Q: The target is a core-binding (CB) domain-containing protein from Thermoprotei: MKELILLLAREQGGKEPVKISYRDYLNILSDIKKSTPLDLEVKKIYNAYVEKYVNELVTTRILKILKNKNIPKNTIDSEILKFLNAIIKVYTAILQGKILVSNDYRIPVKVLKNYILDQTIARELKIPQKLKKGEVVLMPLRIALPLHILGFVEVEF

The starting nanobody, numbered sequentially along its chain, is: QVQLVESGGGLVQAGGSLRLSCAASRSDDDIYIHGWYRQAPGKQRELVADITSYGSTKYADSVKGRFTIARDNAKNTAYLQMNSLKPEDTAVYYCNADDEDRGGEQLWGQGTQVTVSS

The predicted pose of the binder on its target:
């Protein structure tokens, strides 16, 4: 796991997230695999340390995104970091009162595309089966967020 | 269009030193310069040195201890310091990058000649 430790050290030493190319990602995974012990008890300990260092890496990267909101282009996790940042923006808007949450954890969304939902799904979510472009609908937060990120609904209008 | 611009090659006596540089023609986060290859007449192109974004390096056995790869991430520039040069180091040296905007398509420089005389 030497490559993972080197990446983590570089990540902890700077203010910007390290750009992890696909080539670098494969190099880290290959090194972890090559360095994995054959003894099952030693392997368990090794895997626990890999998880520990990965968790430290992920935490450090997320904190940098939260602080400066600069998401590096051309890193393996750029799409994940973009989605996390989008979720944080909605969360911030809720706590600022820019998006009001109902007592059953729904938010108002503006529908951006016409769509007809499966009848069972629409009933379970307690939303209209026919979604009309321009319509404002109260959606459960757990559904509104993915649809917002995918561009099917707008949460601040 | 992005092109890799190589410099620093030339003719040098055995035991001498050269420093190769490689930069993208445009400063762009999409171009990841990761290493150097070389090709001698009648031989296949071989890896000389590689470097990761976090500073981990890999060298061909024939150059270990004599060559050093470095990267300036701010300038998106890679350097190959070649010390204690030998006649067998004579080759065309190519830098290599990945173009992340084009699905990781490899980019090659046009090559710079290094000639080591005895």
């Amino acid at each position: 796991m030497k490559e993972l430790i080197l990446l983590l050290a570089r990540e902890q030493g700077g203010k910007e997230p390290v750009k992890i190319s696909y080539r670098d990602y494969l190099n880290i995974l290959s090194d972890i695999k090559k360095s994995t012990p054959l003894d099952l008890e030693v392997k368990k300990i090794y895997n626990a340390y890999v998880e520990k260092y990965v968790n430290e890496l992920v935490t450090t990267r997320i904190l940098k995104i939260l602080k400066n909101k600069n998401i590096p282009k051309n890193t393996i996790d750029s799409e994940i970091l973009k989605f996390l940042n989008a979720i944080i923006k909605v969360y911030t808007a809720i706590l600022q009162g820019k998006i009001l949450v109902s007592n059953d954890y729904r938010i108002p969304v503006k529908v951006l595309k016409n769509y007809i939902l499966d009848q069972t799904i629409a009933r379970e979510l307690k939303i209209p089966q026919k979604l009309k472009k321009g319509e404002v609908v109260l959606m459960p937060l757990r559904i509104a967020l993915p649809l917002h990120i995918l561009g099917f609904v707008e949460v601040e209008f | 269009q992005v092109q890799l611009v190589e410099s620093g090659g030339g003719l040098v006596q055995a035991g001498g030193s050269l420093r190769l540089s490689c930069a993208a023609s445009r400063s762009d986060d999409d171009i990841y310069i990761h290493g150097w290859y070389r090709q001698a007449p009648g031989k296949q192109r071989e890896l000389v040195a590689d470097i990761t974004s976090y500073g981990s390096t890999k060298y061909a056995d024939s150059v270990k201890g004599r060559f050093t790869i470095a990267r300036d991430n701010a300038k998106n520039t890679a350097y190959l310091q070649m010390n204690s040069l030998k006649p067998e180091d004579t080759a065309v040296y190519y830098c290599n990058a990945d173009d992340e905007d084009r699905g990781g398509e490899q980019l090659w420089g046009q090559g710079t000649q290094v000639t080591v005389s005895s």

A: All structures and binding effects here are model predictions, so experiments might show something different.

Q: Is complex formation favoured or disfavoured by Y54D+D101E in the binder?

A: Strongly disfavoured, the model predicts. Binder Y54, in CDR2, lies against the target's helical residues L6, L7, R10, D24 and I28, and hydrogen-bonds to its E3 and N27. Binder D101, in CDR3, only grazes target N74. The mutant has no reliable pose. Putting a small, charged aspartate beside hydrophobic residues is the likelier problem, though neither mutation is isolated.

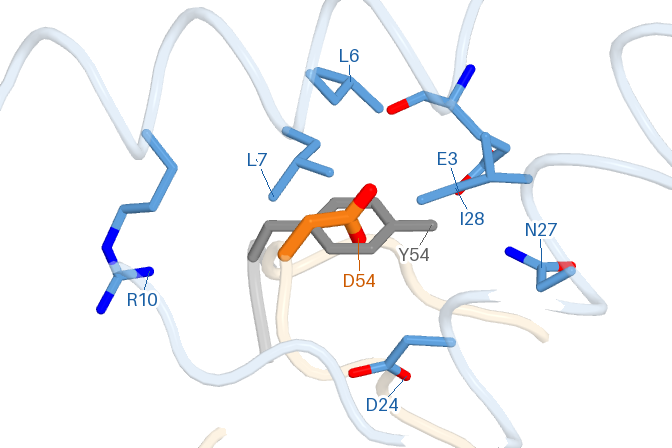
Y54D overlaid on the earlier pose, with the old side chain gray, the new one orange and target residues, including L6, L7 and I28, blue. Each close-up shows one of several predicted models, with close polar atoms joined by dashes; some don't hold up in repeat predictions, and the text doesn't count them.

Q: How does Y54F compare in affinity with the incumbent, our best design so far?

A: It is predicted to fall short. Phenylalanine keeps most of the ring's packing but loses the hydrogen bonds to target E3 and N27. Although binder H34 gains one to target R23, the tyrosine hydroxyl seems to matter more.

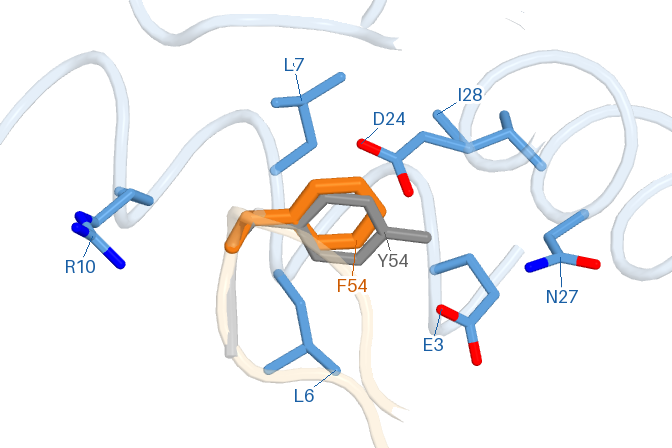
Y54F beside target E3, L7, N27 and I28.

Q: Is the binder improved by S53T+S56K?

A: It appears not; predicted binding worsens sharply. In CDR2, binder S53 hydrogen-bonds to target D24 and the K19 backbone, and binder S56 to target E3. The mutant cannot be placed confidently, perhaps because these sites have little room for larger side chains.

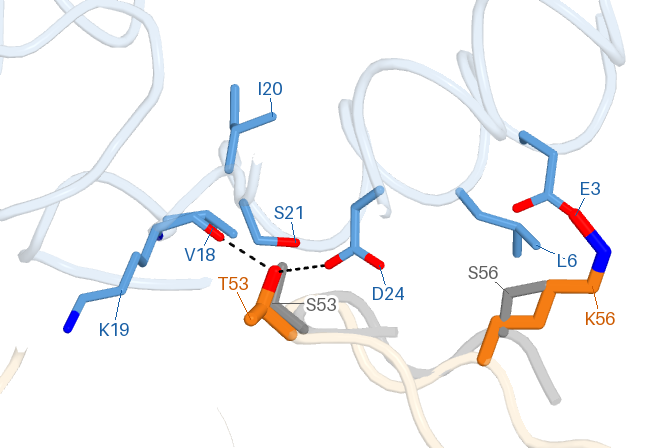
S53T+S56K near target E3, K19 and D24.

Q: Does D50Q favour or disfavour complex formation?

A: It favours it in the model, and this mutant becomes the incumbent. Binder D50, in CDR2, gives up a salt bridge to target R23, and the glutamine makes no lasting contact. However, target R23 gains a hydrogen bond from binder H34 and a salt bridge from binder D98, while binder E100 pairs with target K19. These new pairings may outweigh the lost one.

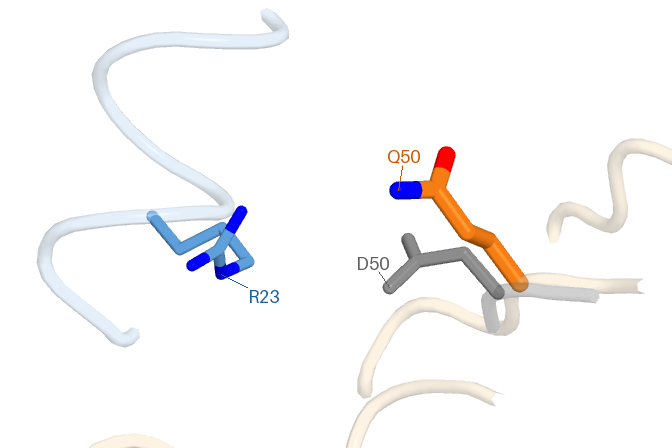
D50Q beside target R23.

Q: How does Y54F+D101Y+Q106T compare with the incumbent?

A: Its predicted affinity falls far short. Binder F54 again loses the hydrogen bonds to target E3 and N27, although its backbone gains one to target R10. The CDR3 mutations remove faint contacts with target K73, N74 and R23. The missing hydroxyl probably contributes, but the contacts do not explain so large a drop.

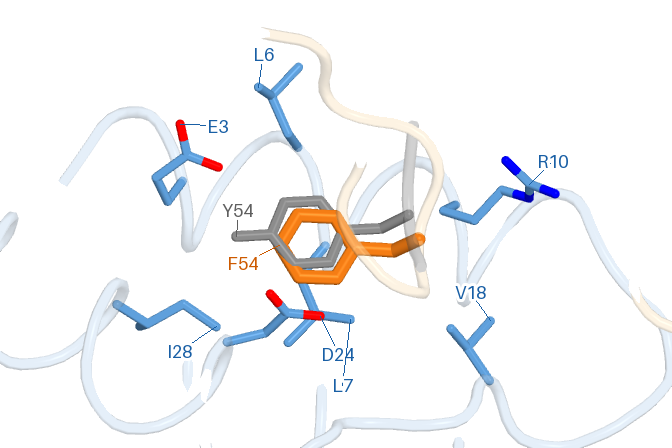
Y54F among target L6, L7, R10 and I28.

Q: Does E100V improve the binder?

A: Apparently not; modelled binding worsens. Valine still rests against target N74, but cannot replace the glutamate's salt bridge to target K19. In this setting, CDR3 seems to lose a charge pair and get nothing back.

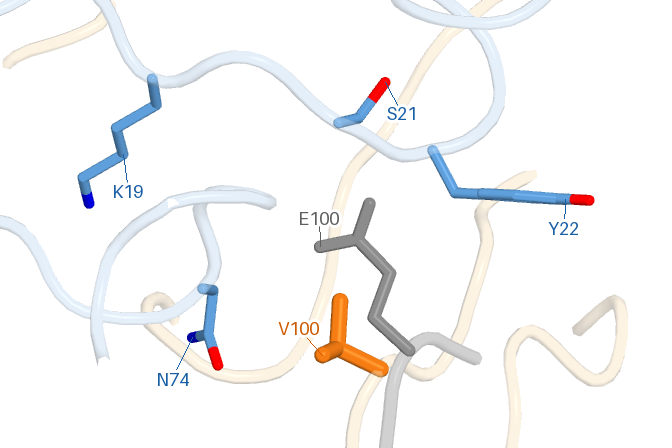
E100V near target K19 and N74.

Q: Is the complex favoured or disfavoured by D98V+E100Q?

A: Heavily disfavoured, by prediction, with no dependable pose. Both CDR3 acids become neutral, ruling out their salt bridges to target R23 and K19. Losing that charge complementarity is a plausible cause.

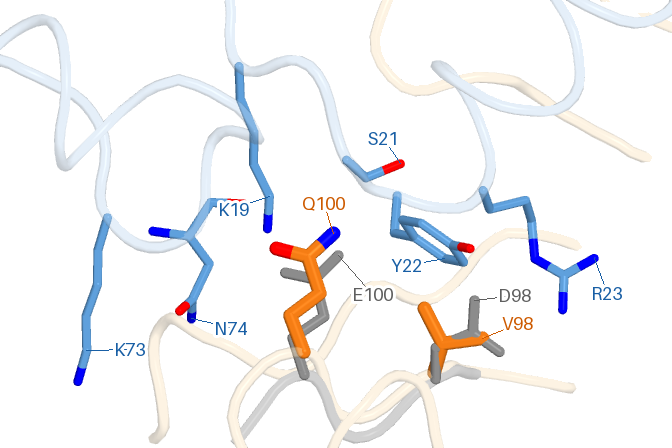
D98V+E100Q overlaid on the earlier pose, near target K19, R23 and N74.

Q: How does T52G+S53Y+Y54N measure up to the incumbent?

A: It falls far below in predicted affinity, and its placement is uncertain. All three original CDR2 residues touch target D24. Glycine removes a side chain, tyrosine adds bulk at a small polar site, and asparagine replaces the well-packed ring; any of these could hurt.

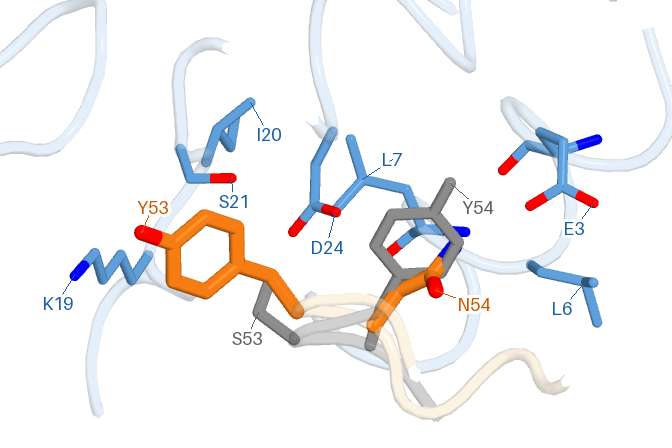
S53Y+Y54N overlaid on the earlier pose, near target L6, K19 and D24.

Q: Is D30E+Y54Q an improvement?

A: It seems not; computed binding is much weaker, with no trustworthy pose. Binder D30, in CDR1, forms a salt bridge with target K73 and a hydrogen bond with target N74. Glutamate keeps the charge but changes the reach, while glutamine at binder position 54 probably cannot reproduce the aromatic packing.

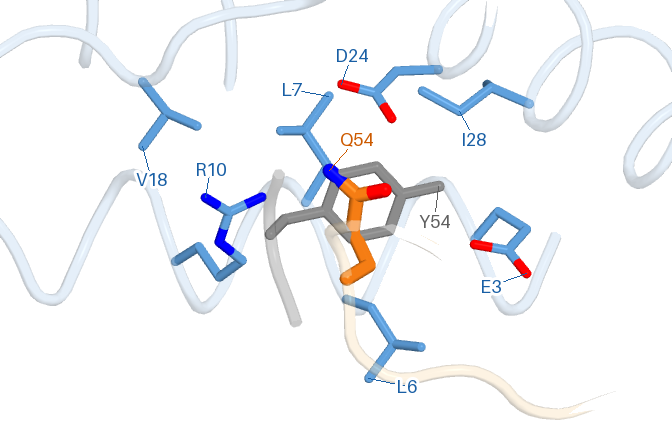
Y54Q among target L6, L7, R10 and I28.

Q: Does H34Q favour or disfavour the complex?

A: The prediction is that it disfavours it. This CDR1 position still leans on target R23 but loses its hydrogen bond there, and binder T52 loses its packing against target D24. Both losses suggest a looser hold on that helix.

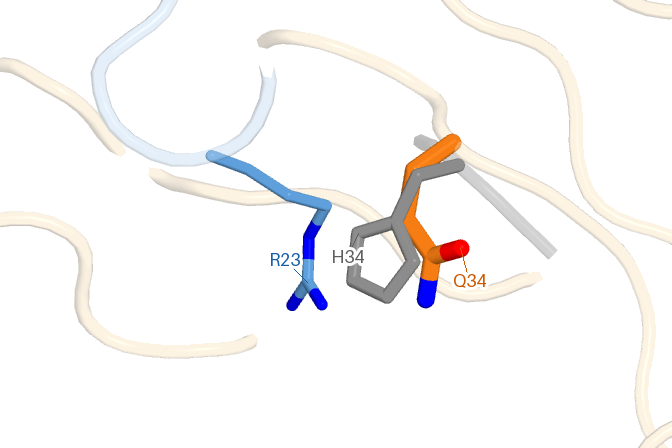
H34Q beside target R23.

Q: How does H34Q+T52Y compare with the incumbent?

A: It outperforms it in predicted affinity, and both mutations are kept. Where binder T52 meets only target D24, tyrosine spans target R23, D24 and N27 and hydrogen-bonds to N27. Binder Y32 loses contacts with target S21 and D24, and binder S53 its bond to the target's K19 backbone. Since H34Q alone does worse, the gain points to the tyrosine's wider coverage of the helix.

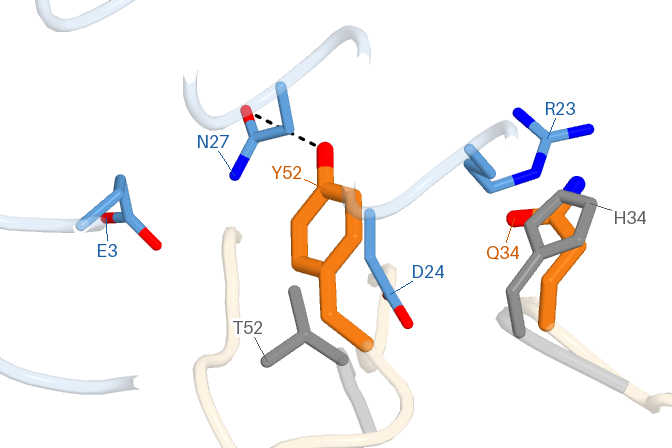
H34Q+T52Y near target R23, D24 and N27.

Q: Is the binder improved by I33P+G55D+E100V?

A: It appears so in the predictions, and all three carry forward. Binder D55 forms a salt bridge with target R10, which glycine only brushes. Binder V100 loses the bridge to target K19, but now nestles against target S21, N74, T75 and I76, with a backbone hydrogen bond to N74. Binder position 33 has no stable contact before or after.

Elsewhere, binder Q34 gains hydrogen bonds to target S21 and D24, and binder D30 trades its bridge to target K73 for packing against target K19. E100V alone hurts in the earlier design, so its effect may depend on its neighbours; no single mutation can take the credit.

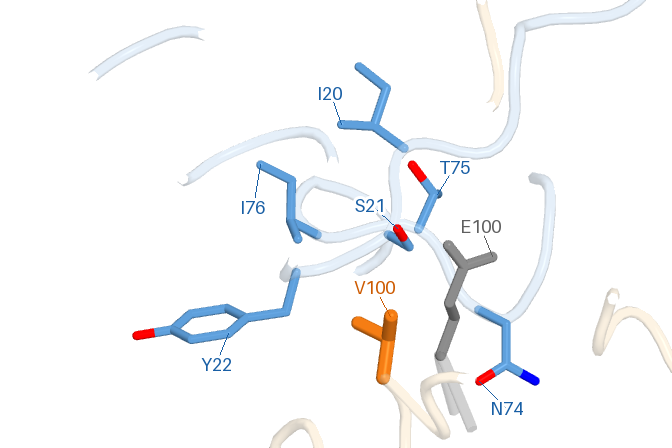
E100V near target S21, N74, T75 and I76, with the old binder overlaid on the new pose.

Q: Is complex formation favoured or disfavoured by Y52I?

A: Greatly disfavoured in the model, which finds no convincing pose. Isoleucine cannot hydrogen-bond to target N27 as tyrosine does, and its short, branched side chain probably covers less of target R23 and D24.

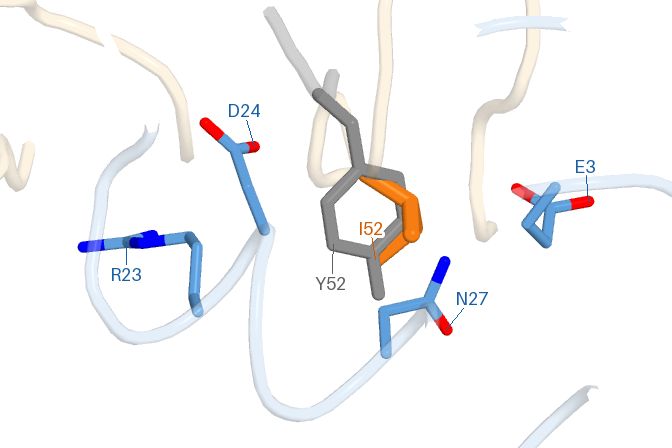
Y52I overlaid on the earlier pose, near target R23, D24 and N27.

Q: Where does D101E stand against the incumbent?

A: It matches it closely in predicted affinity and is not adopted. Both acids touch target N74 and hydrogen-bond to its backbone. A bond from the binder's own backbone disappears, apparently at little cost.

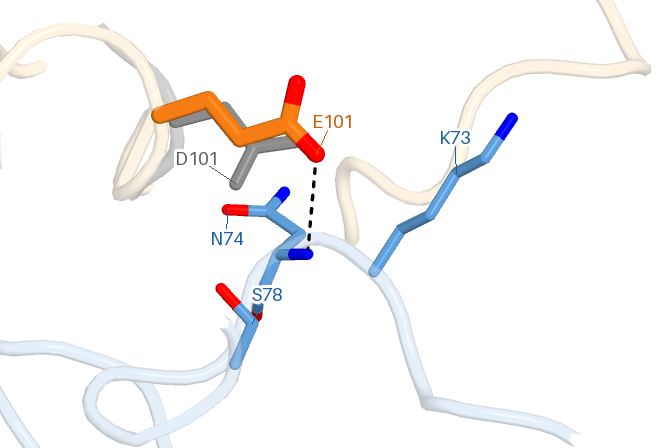
D101E near target K73, N74 and S78.

Q: Does Y54N+D98N improve the binder?

A: It appears not; expected binding drops steeply, and the pose is unresolved. The binder loses both the ring that meets target L6, L7 and I28 and the charge that pairs with target R23. Either loss could be responsible.

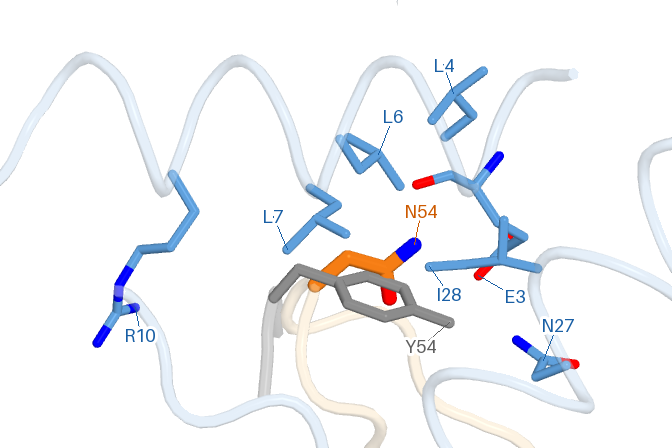
Y54N overlaid on the earlier pose, near target L6, L7, N27 and I28.

Q: Does G35I+Y52M favour or disfavour the complex?

A: It is predicted to disfavour it. Binder I35 packs against target R23, which glycine hardly reaches, but binder Q34, Q50 and position 52 all lose their contacts with that arginine. Methionine still touches target D24 and N27, without the hydrogen bond. Crowding by isoleucine, loss of the tyrosine, or both may explain it.

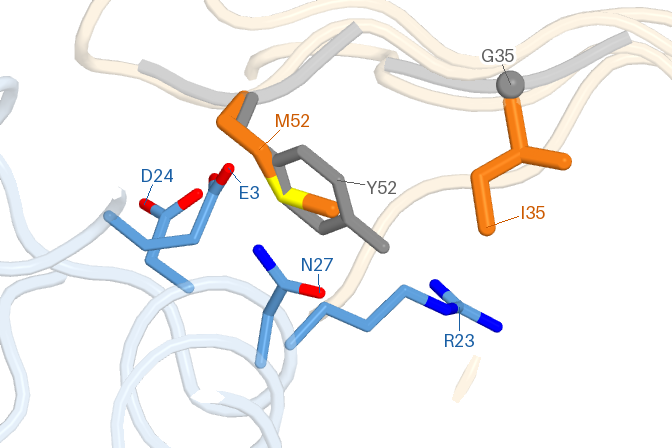
G35I+Y52M near target R23, D24 and N27.

Q: How does Y52F+Y54R compare with the incumbent?

A: Its computed affinity falls far short, and no pose is reliable. Both binder tyrosines hydrogen-bond to target N27. Phenylalanine lacks the necessary hydroxyl, and arginine would bring a probably unwelcome charge to target L6, L7 and I28.

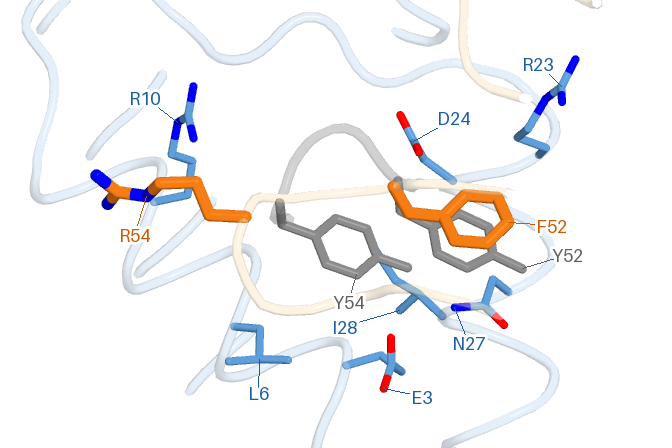
Y52F+Y54R overlaid on the earlier pose, near target L6, D24, N27 and I28.

Q: Which design is best overall?

A: The one carrying I33P+H34Q+D50Q+T52Y+G55D+E100V. It is predicted to bind far better than the start, with moderate confidence in its interface. Its sequence is: QVQLVESGGGLVQAGGSLRLSCAASRSDDDIYPQGWYRQAPGKQRELVAQIYSYDSTKYADSVKGRFTIARDNAKNTAYLQMNSLKPEDTAVYYCNADDVDRGGEQLWGQGTQVTVSS

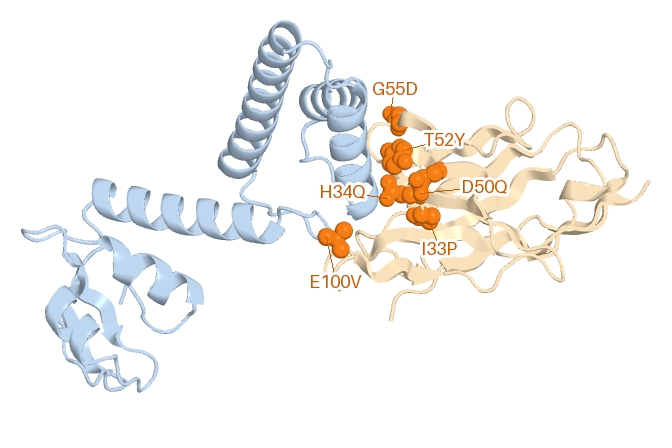
The final complex, with the target pale blue, the binder pale orange and side chains that differ from the start as orange spheres.

Q: What does this target want from a binder?

A: The predictions favour tyrosines at binder positions 52 and 54, the first across target R23 and D24, the second against target L6, L7 and I28, and both hydrogen-bonded to target N27. Around them, the preferred design has small serines at 53 and 56 and an aspartate at 55 facing target R10.

Target R23 is best served by binder D98 with neutral polar neighbours, Q34, Q50 and N96. At binder position 100, valine seems suitable when it packs along the target's N74 to I76 loop; otherwise glutamate, paired with target K19, does better. Binder position 101 accepts either acid.

The predictions argue against replacing either tyrosine and, less directly because those mutations come in combinations, against enlarging the serines or neutralising binder D98.